Q: The target is a DUF99 family protein from Acidianus, or possibly one domain of it: MKIIGIGHEDFEEEGKIAKDFGGVYIGNKLILLEDLMKNEDEVIIIDSLRREGFIVMTVENIYPGIFSYNELENYLLNAKIKGISPRITIVAFSKNYEELVRCFLNCKLSKK

The starting minibinder is: GKRKRLTEEDLKRVAKRLAETDDIDELVKKLEELGIEPTEEELEYRGREYVEIEVDDDGNVYLVVFRKKKRQ

Co-folded model of the target and the binder:
């Protein structure tokens, strides 16, 4: 399992908490996803939510349009074409919900 | 159904259950045992079922579960 934080802009720092859980933060350098996802069974992507809230979505089979054709979707589809298709869990949150994400990640990492 | 407002403690319980299971049916069952009743919505796409915490204009917090519609 690998935890990968992403962010669009310098001020979108929610994904940086990935580093607190043994993951990496790649910001908007989504080209790095393919190598990071290689040989993983599950990848957790931590992102900012541009509204108040907290979302958890698990995707075992990425397909066109699942994220409304956004940039992340394109990189995940390209990895899948190359045979790199771990289970993807997307966690997106606004700053007020950081504690919930930490709770989620702590529970995920304690699972064996 | 009727939307149920969630407390901060409820939200933490939801986050823990989300981490413990990948099965939405099991998740909903466990949350109902804790007195947490989600609002259910129908998926438009043939995607994975997922959970969202929504905040309305009044600041009320709801758990929303997006499920596939079952067809015969």

A: Every structure and binding outcome here is a computer prediction, not a measurement.

Q: True or false: changing Glu8 to Ala, in the binder's first helix, would give better predicted binding than the starting design.

A: False, the two are predicted to tie. Glu8 sits near the target's Glu99, another negative charge, while Ala8 makes no lasting contact. Removing that repulsion is apparently not enough, and the starting design remains the baseline.

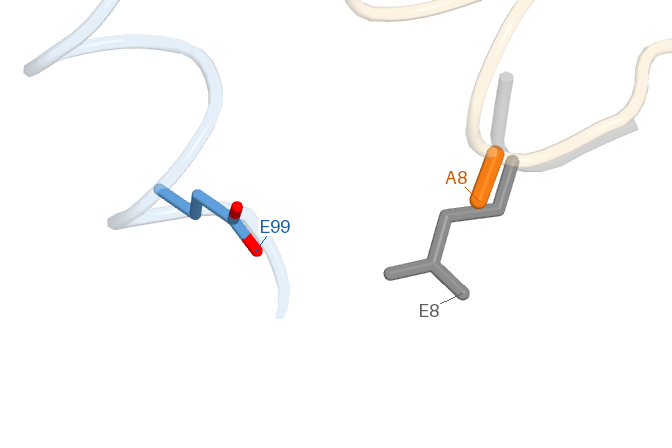
Glu8 to Ala beside target Glu99, with the old side chain gray, the new one orange and target residues blue. Only one of the repeated predictions is pictured each time, with dashes for its possible hydrogen bonds; the text goes by what most predictions agree on, which may be fewer bonds.

Q: Is it true that Lys16 to Glu, further along that helix, would leave predicted binding unaffected?

A: Yes, essentially unaffected, so Lys16 stays. Both residues rest against the target's Cys103 and Cys107, suggesting that the side chain's carbon stem matters more than its charge. Binder Lys12 loses its salt bridge to target Glu99 without evident net cost.

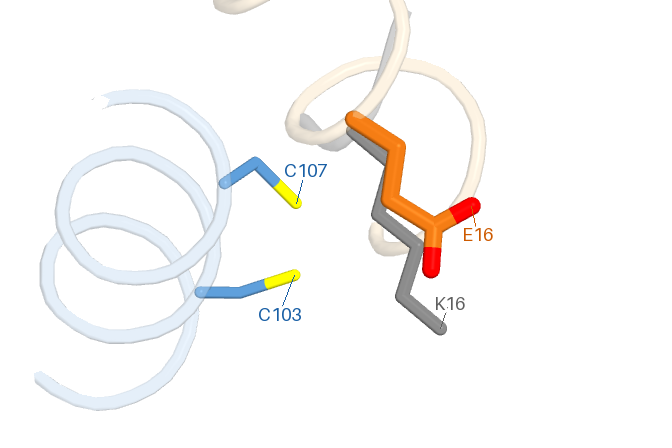
Lys16 to Glu, with target Cys103 and Cys107.

Q: If Arg48 to Lys, in a loop, and Ile53 to Trp, in the second strand, were made together, would predicted binding suffer?

A: Yes, it would, and both are dropped. Arg48 hydrogen-bonds to the backbone of target Thr58, while Ile53 pairs backbones with target Phe54 and lies against its ring. The variant cannot be placed reliably on the target. Tryptophan may be too bulky, but the substitutions cannot be judged separately.

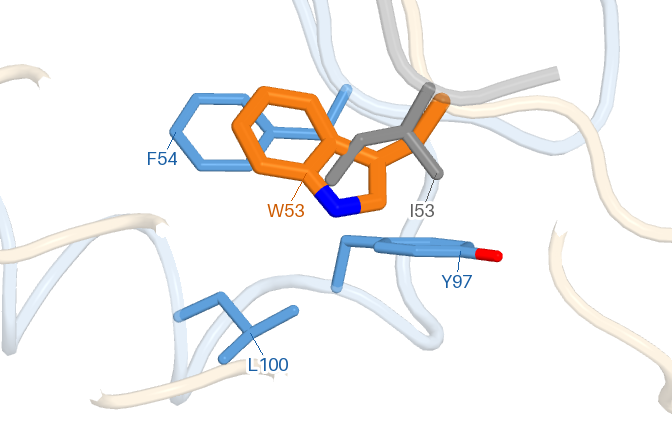
Ile53 to Trp, with target Phe54, Tyr97 and Leu100.

Q: How would you describe the predicted impact of Leu11 to Phe, in the first helix?

A: Negative, most likely. Leu11 nestles against target Leu100, and with phenylalanine no trustworthy arrangement of the complex emerges. A rigid ring may fit this space less easily than a flexible chain. Leu11 stays.

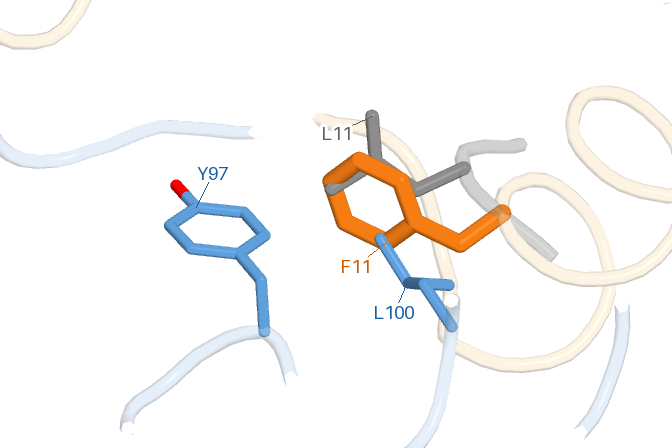
Leu11 to Phe, laid onto the earlier design's pose, with target Tyr97 and Leu100.

Q: True or false: the Ala19 to Asp variant, also in that helix, is expected to outperform the baseline.

A: False, it is expected to underperform. Ala19 fits against the target's Phe104, Cys107 and Lys108, whereas the variant's position on the target is uncertain. Burying a carboxylate against this largely nonpolar patch is probably costly, even with a lysine nearby. Ala19 stays.

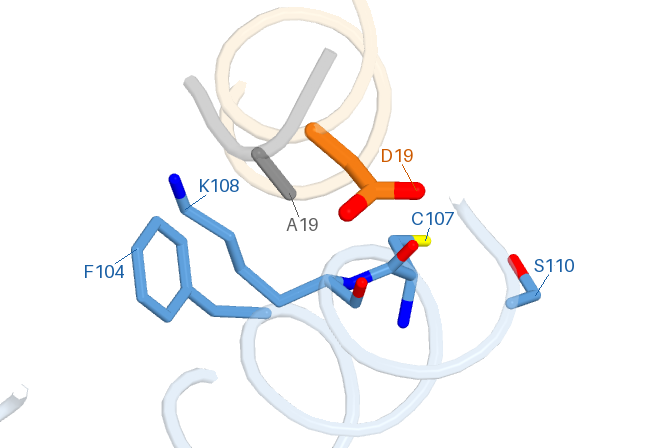
Ala19 to Asp, laid onto the earlier design's pose, with target Phe104, Cys107, Lys108 and Ser110.

Q: Is it true that Arg48 to Pro would leave predicted binding unaffected?

A: No, binding is predicted to rise. The loop trades its hydrogen bond to target Thr58 for packing against target Met57, Val59, Ile66 and Phe67. Proline's compact nonpolar ring seems to suit this hydrophobic cluster, and may also stiffen the loop. Nearby, binder Arg46 gains a backbone hydrogen bond to target Tyr63. This variant becomes the baseline.

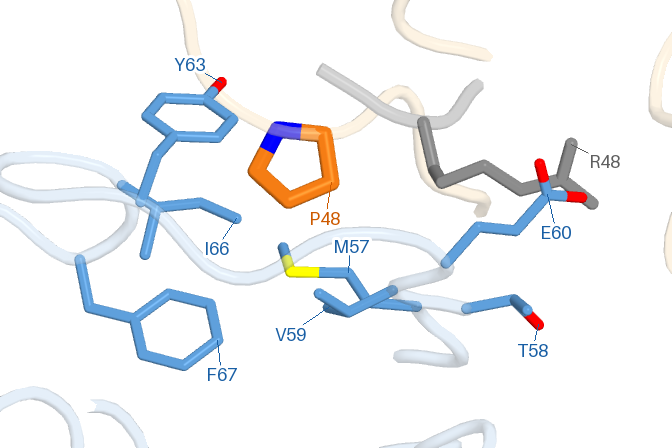
Arg48 to Pro, with target residues including Met57, Val59, Ile66 and Phe67.

Q: If Leu18 to Ala were made in the first helix, would predicted binding suffer?

A: No, it would actually improve. Alanine still touches the target's Val56 and Phe104, as leucine does, and binder Ala15 now reaches target Phe54. The smaller side chain may let the helix settle more snugly. Ala18 joins the baseline.

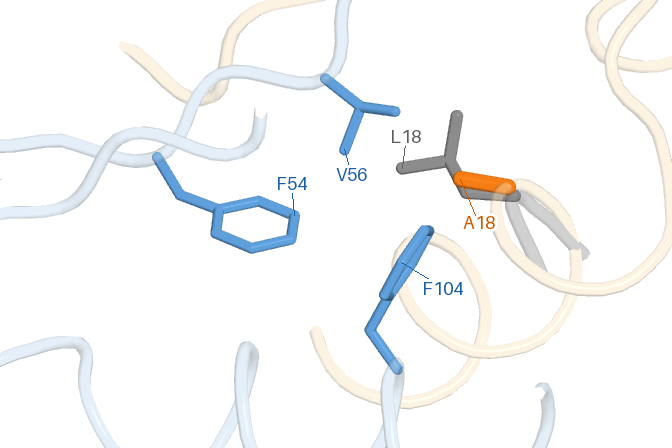
Leu18 to Ala, with target Phe54, Val56 and Phe104.

Q: How would you describe the predicted impact of Lys12 to Leu, in the first helix, with Arg46 to Asn, in the loop?

A: Positive, most likely, and both carry forward. In the baseline Lys12 leans on target Cys103, whereas Leu12 lies against target Glu99, presumably along its carbon stem. Asn46 keeps the backbone hydrogen bond to target Tyr63, which needs no particular side chain. Either substitution could account for the gain.

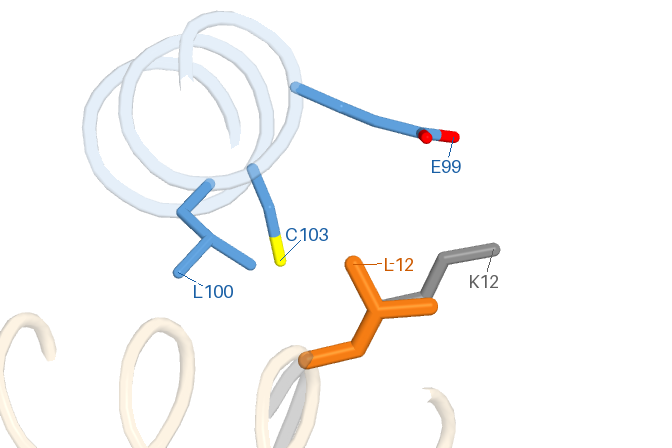
Lys12 to Leu, with target Glu99, Leu100 and Cys103.

Q: True or false: combining Glu8 to Arg, Leu11 to Gln and Glu20 to Leu, all in the first helix, is expected to beat the baseline.

A: True, it is expected to, and all three enter the baseline. Arg8 replaces repulsion from target Glu99 with a salt bridge, hydrogen-bonds to the backbone of target Asn96 and touches target Leu100. Gln11 keeps leucine's contact with Leu100 but not with target Tyr97. Position 20 swaps a hydrogen bond with target Lys111 for packing against target Lys112. The charge pairing is an attractive explanation, but this variant does not isolate it.

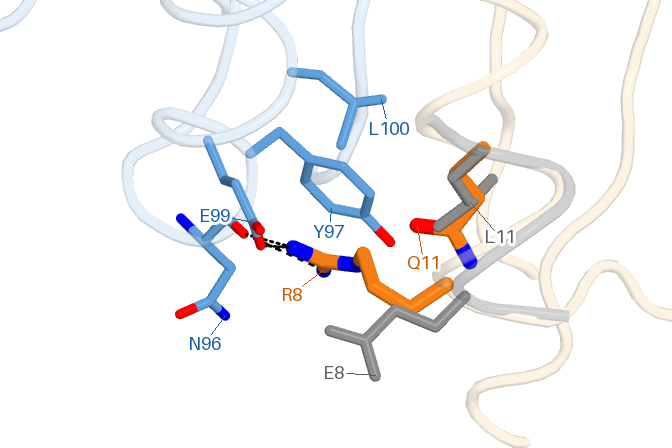
Glu8 to Arg and Leu11 to Gln, with target Asn96, Tyr97, Glu99 and Leu100.

Q: Is it true that Lys16 to Gln, with Glu32 to Arg in the second helix, would leave predicted binding unaffected?

A: No, binding is predicted to drop, and neither is kept. Gln16 still touches target Cys107, and position 32 has no stable target contact either way. Yet the binder shifts, parting its Ala15 from target Cys103 and its Ala18 from target Val56. The substituted residues' contacts don't explain why.

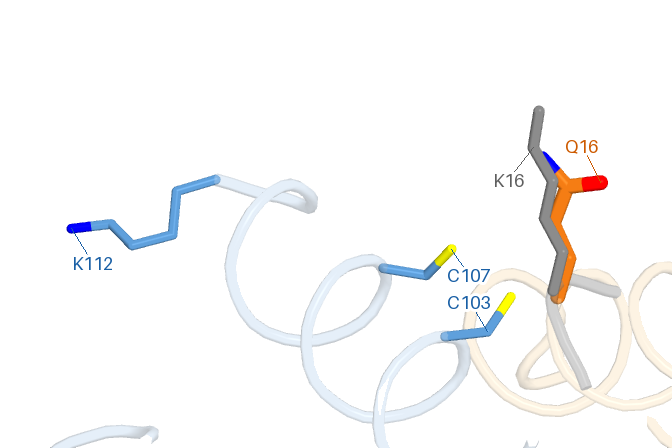
Lys16 to Gln, with target Cys103, Cys107 and Lys112.

Q: If Lys16 to Gln were paired instead with Val28 to Ile, in the second helix, would predicted binding suffer?

A: No, it would hold steady, leaving the baseline unchanged. Glutamine preserves the contact with target Cys107. Position 28 does not engage the target with either residue, and the extra carbon appears to be tolerated.

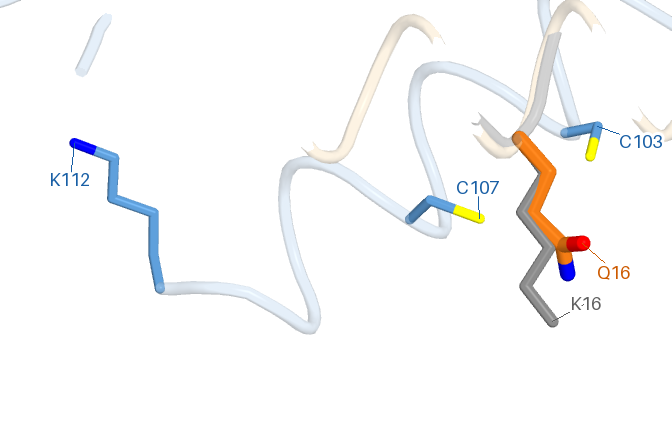
Lys16 to Gln, shown near target Cys103, Cys107 and Lys112.

Q: How would you describe the predicted impact of Phe66 to His, in the binder's third strand?

A: Negligible, most likely. Neither ring makes lasting contact with the target, so a more polar one has little to offer the interface. Phe66 stays.

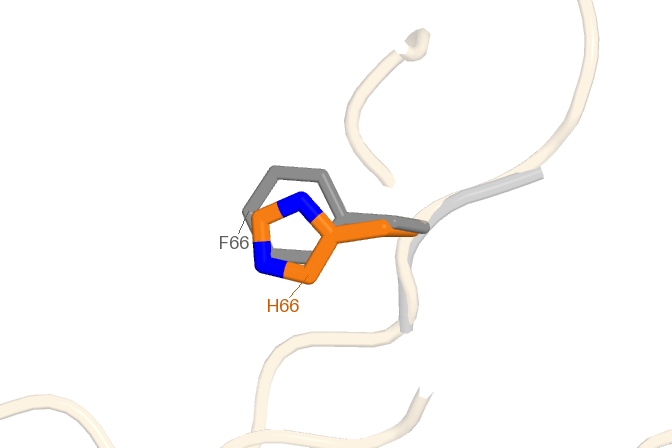
Phe66 to His, with no target residue close enough to draw.

Q: True or false: Arg8 to Tyr, with Glu52 to Ala in the second strand, is expected to outperform the baseline.

A: False, a tie is predicted, and neither is adopted. Tyr8 hydrogen-bonds to target Glu99 in place of arginine's salt bridge. Ala52 gives up a salt bridge to target Arg51 and only grazes target Phe54 and Ile55. Neither salt bridge looks indispensable, although the substitutions could be offsetting each other.

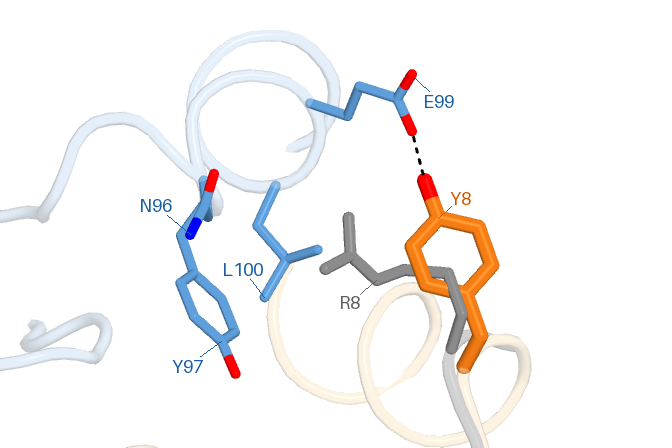
Arg8 to Tyr, with target Asn96, Tyr97, Glu99 and Leu100.

Q: Is it true that Gly47 to Lys, in the loop beside Pro48, would leave predicted binding unaffected?

A: Yes, essentially unaffected. Glycine merely brushes the target's Tyr63 and Ile66, while lysine hydrogen-bonds to target Ser68 and the backbone of target Gly65. However, binder Pro48 loses touch with target Phe67, which may cancel any benefit. Gly47 stays.

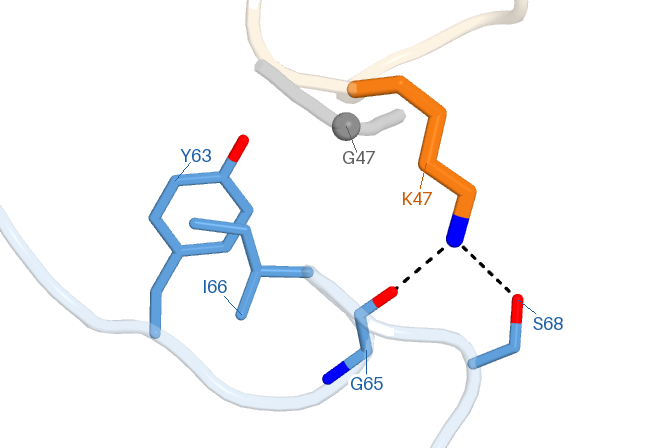
Gly47 to Lys, with target Tyr63, Gly65, Ile66 and Ser68.

Q: If Leu20 to Lys and Asn46 to Asp were made together, would predicted binding suffer?

A: Yes, it would, so both are set aside. Position 20 moves from target Lys112 to target Cys107, Asp46 loses asparagine's hydrogen bond and packing with target Tyr63, and the binder shifts. Lysine may be unwelcome near the target's own lysines, or aspartate may unsettle the loop; the pairing leaves this open.

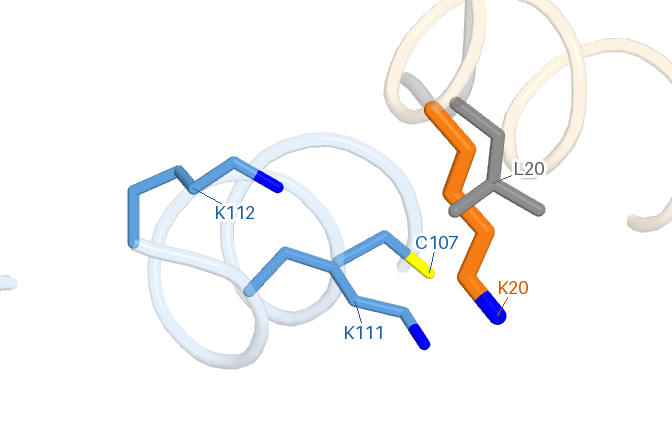
Leu20 to Lys, with target Cys107, Lys111 and Lys112.

Q: How would you describe the predicted impact of Leu63 to Ala, in the binder's third strand?

A: Strongly negative, most likely. Neither residue makes stable contact with the target, yet binder Ala18 and Val51 both lose their packing against target Val56. Leu63 may support the binder's core, holding helix and strand in position, and it is retained.

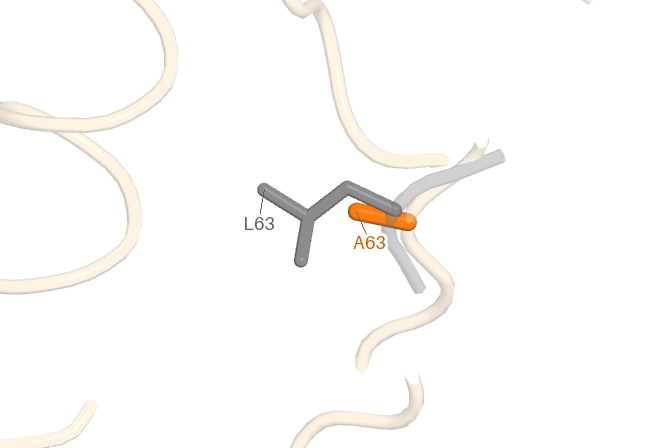
Leu63 to Ala, with no target residue near enough to show.

Q: True or false: Lys16 to Gln on its own is expected to outperform the baseline.

A: False, they are predicted to tie, so Lys16 stays. Both residues lie against target Cys107, and charge again seems unimportant here. This points to Glu32 to Arg, alone or in combination, as the source of that earlier pair's decline.

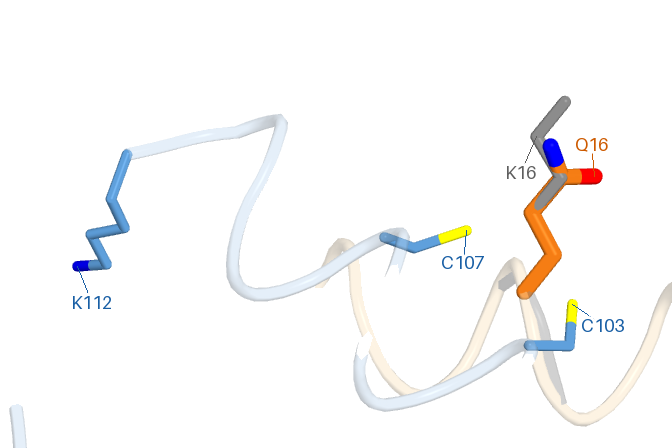
Lys16 to Gln alone, with target Cys103, Cys107 and Lys112.

Q: Is it true that Lys30 to Arg, in the second helix, would leave predicted binding unaffected?

A: Yes, essentially unaffected. The positive charge is preserved, and neither side chain engages the target. The baseline stands.

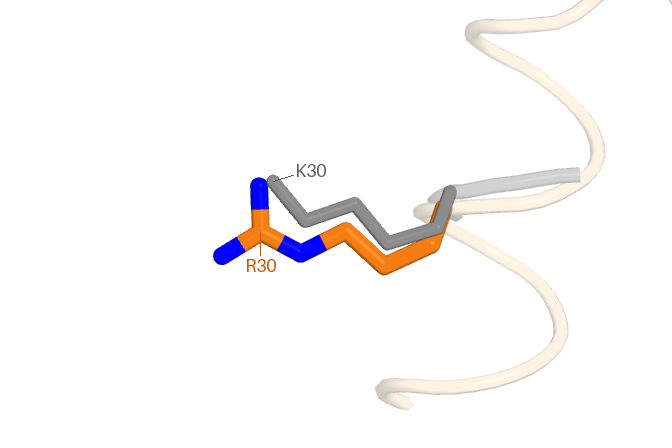
Lys30 to Arg, with no target residue within drawing range.

Q: If Arg8 to Leu were made, would predicted binding suffer?

A: Yes, severely, so Arg8 stays. Leucine only skims the target's Glu99 and Leu100, and can form neither the salt bridge nor the hydrogen bond to target Asn96. The binder shifts, loosening contacts further along the helix. Since the tyrosine variant holds level, a polar tip that reaches Glu99 may matter more than charge itself.

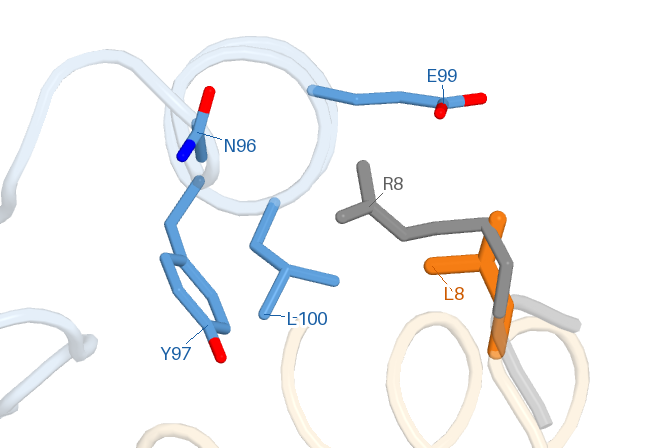
Arg8 to Leu, with target Asn96, Tyr97, Glu99 and Leu100.

Q: Which design comes out best overall?

A: The standing baseline, carrying Glu8 to Arg, Leu11 to Gln, Lys12 to Leu, Leu18 to Ala, Glu20 to Leu, Arg46 to Asn and Arg48 to Pro. It is predicted to bind far better than the starting design, with a confidently modelled interface.

Its sequence is: GKRKRLTREDQLRVAKRAALTDDIDELVKKLEELGIEPTEEELEYNGPEYVEIEVDDDGNVYLVVFRKKKRQ

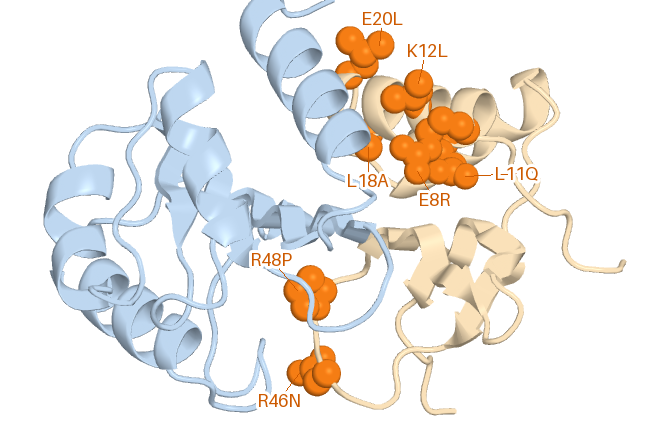
The final complex, with the target pale blue, the binder pale orange and side chains that differ from the start as orange spheres.

Q: What does this target want from a binder?

A: The predictions favor a helix, a strand and a loop working together. In the binder's helix, position 8 wants a long polar side chain, such as arginine, reaching target Glu99. Gln11 and Leu12 cover target Leu100, and alanines at 15, 18 and 19 fit closely against the nonpolar surface of target Phe54, Val56, Cys103, Phe104 and Cys107. Position 16 accepts varied charge.

The binder's strand pairs through the backbones of Val51 and Ile53 with target Val56 and Phe54. In its loop, the predictions favor proline at 48 against target Met57, Val59, Ile66 and Phe67, with position 46 hydrogen-bonded to target Tyr63. Elsewhere, binder Asp22 forms salt bridges with target Arg87 and Lys108, though no variant tests it.

The predictions disfavor leucine at binder position 8, phenylalanine at 11, aspartate at 19 and shrinking Leu63, which appears to support the interface from behind. Tryptophan at 53, arginine at 32, lysine at 20 or 48 and aspartate at 46 deserve caution, but each appears only alongside another substitution.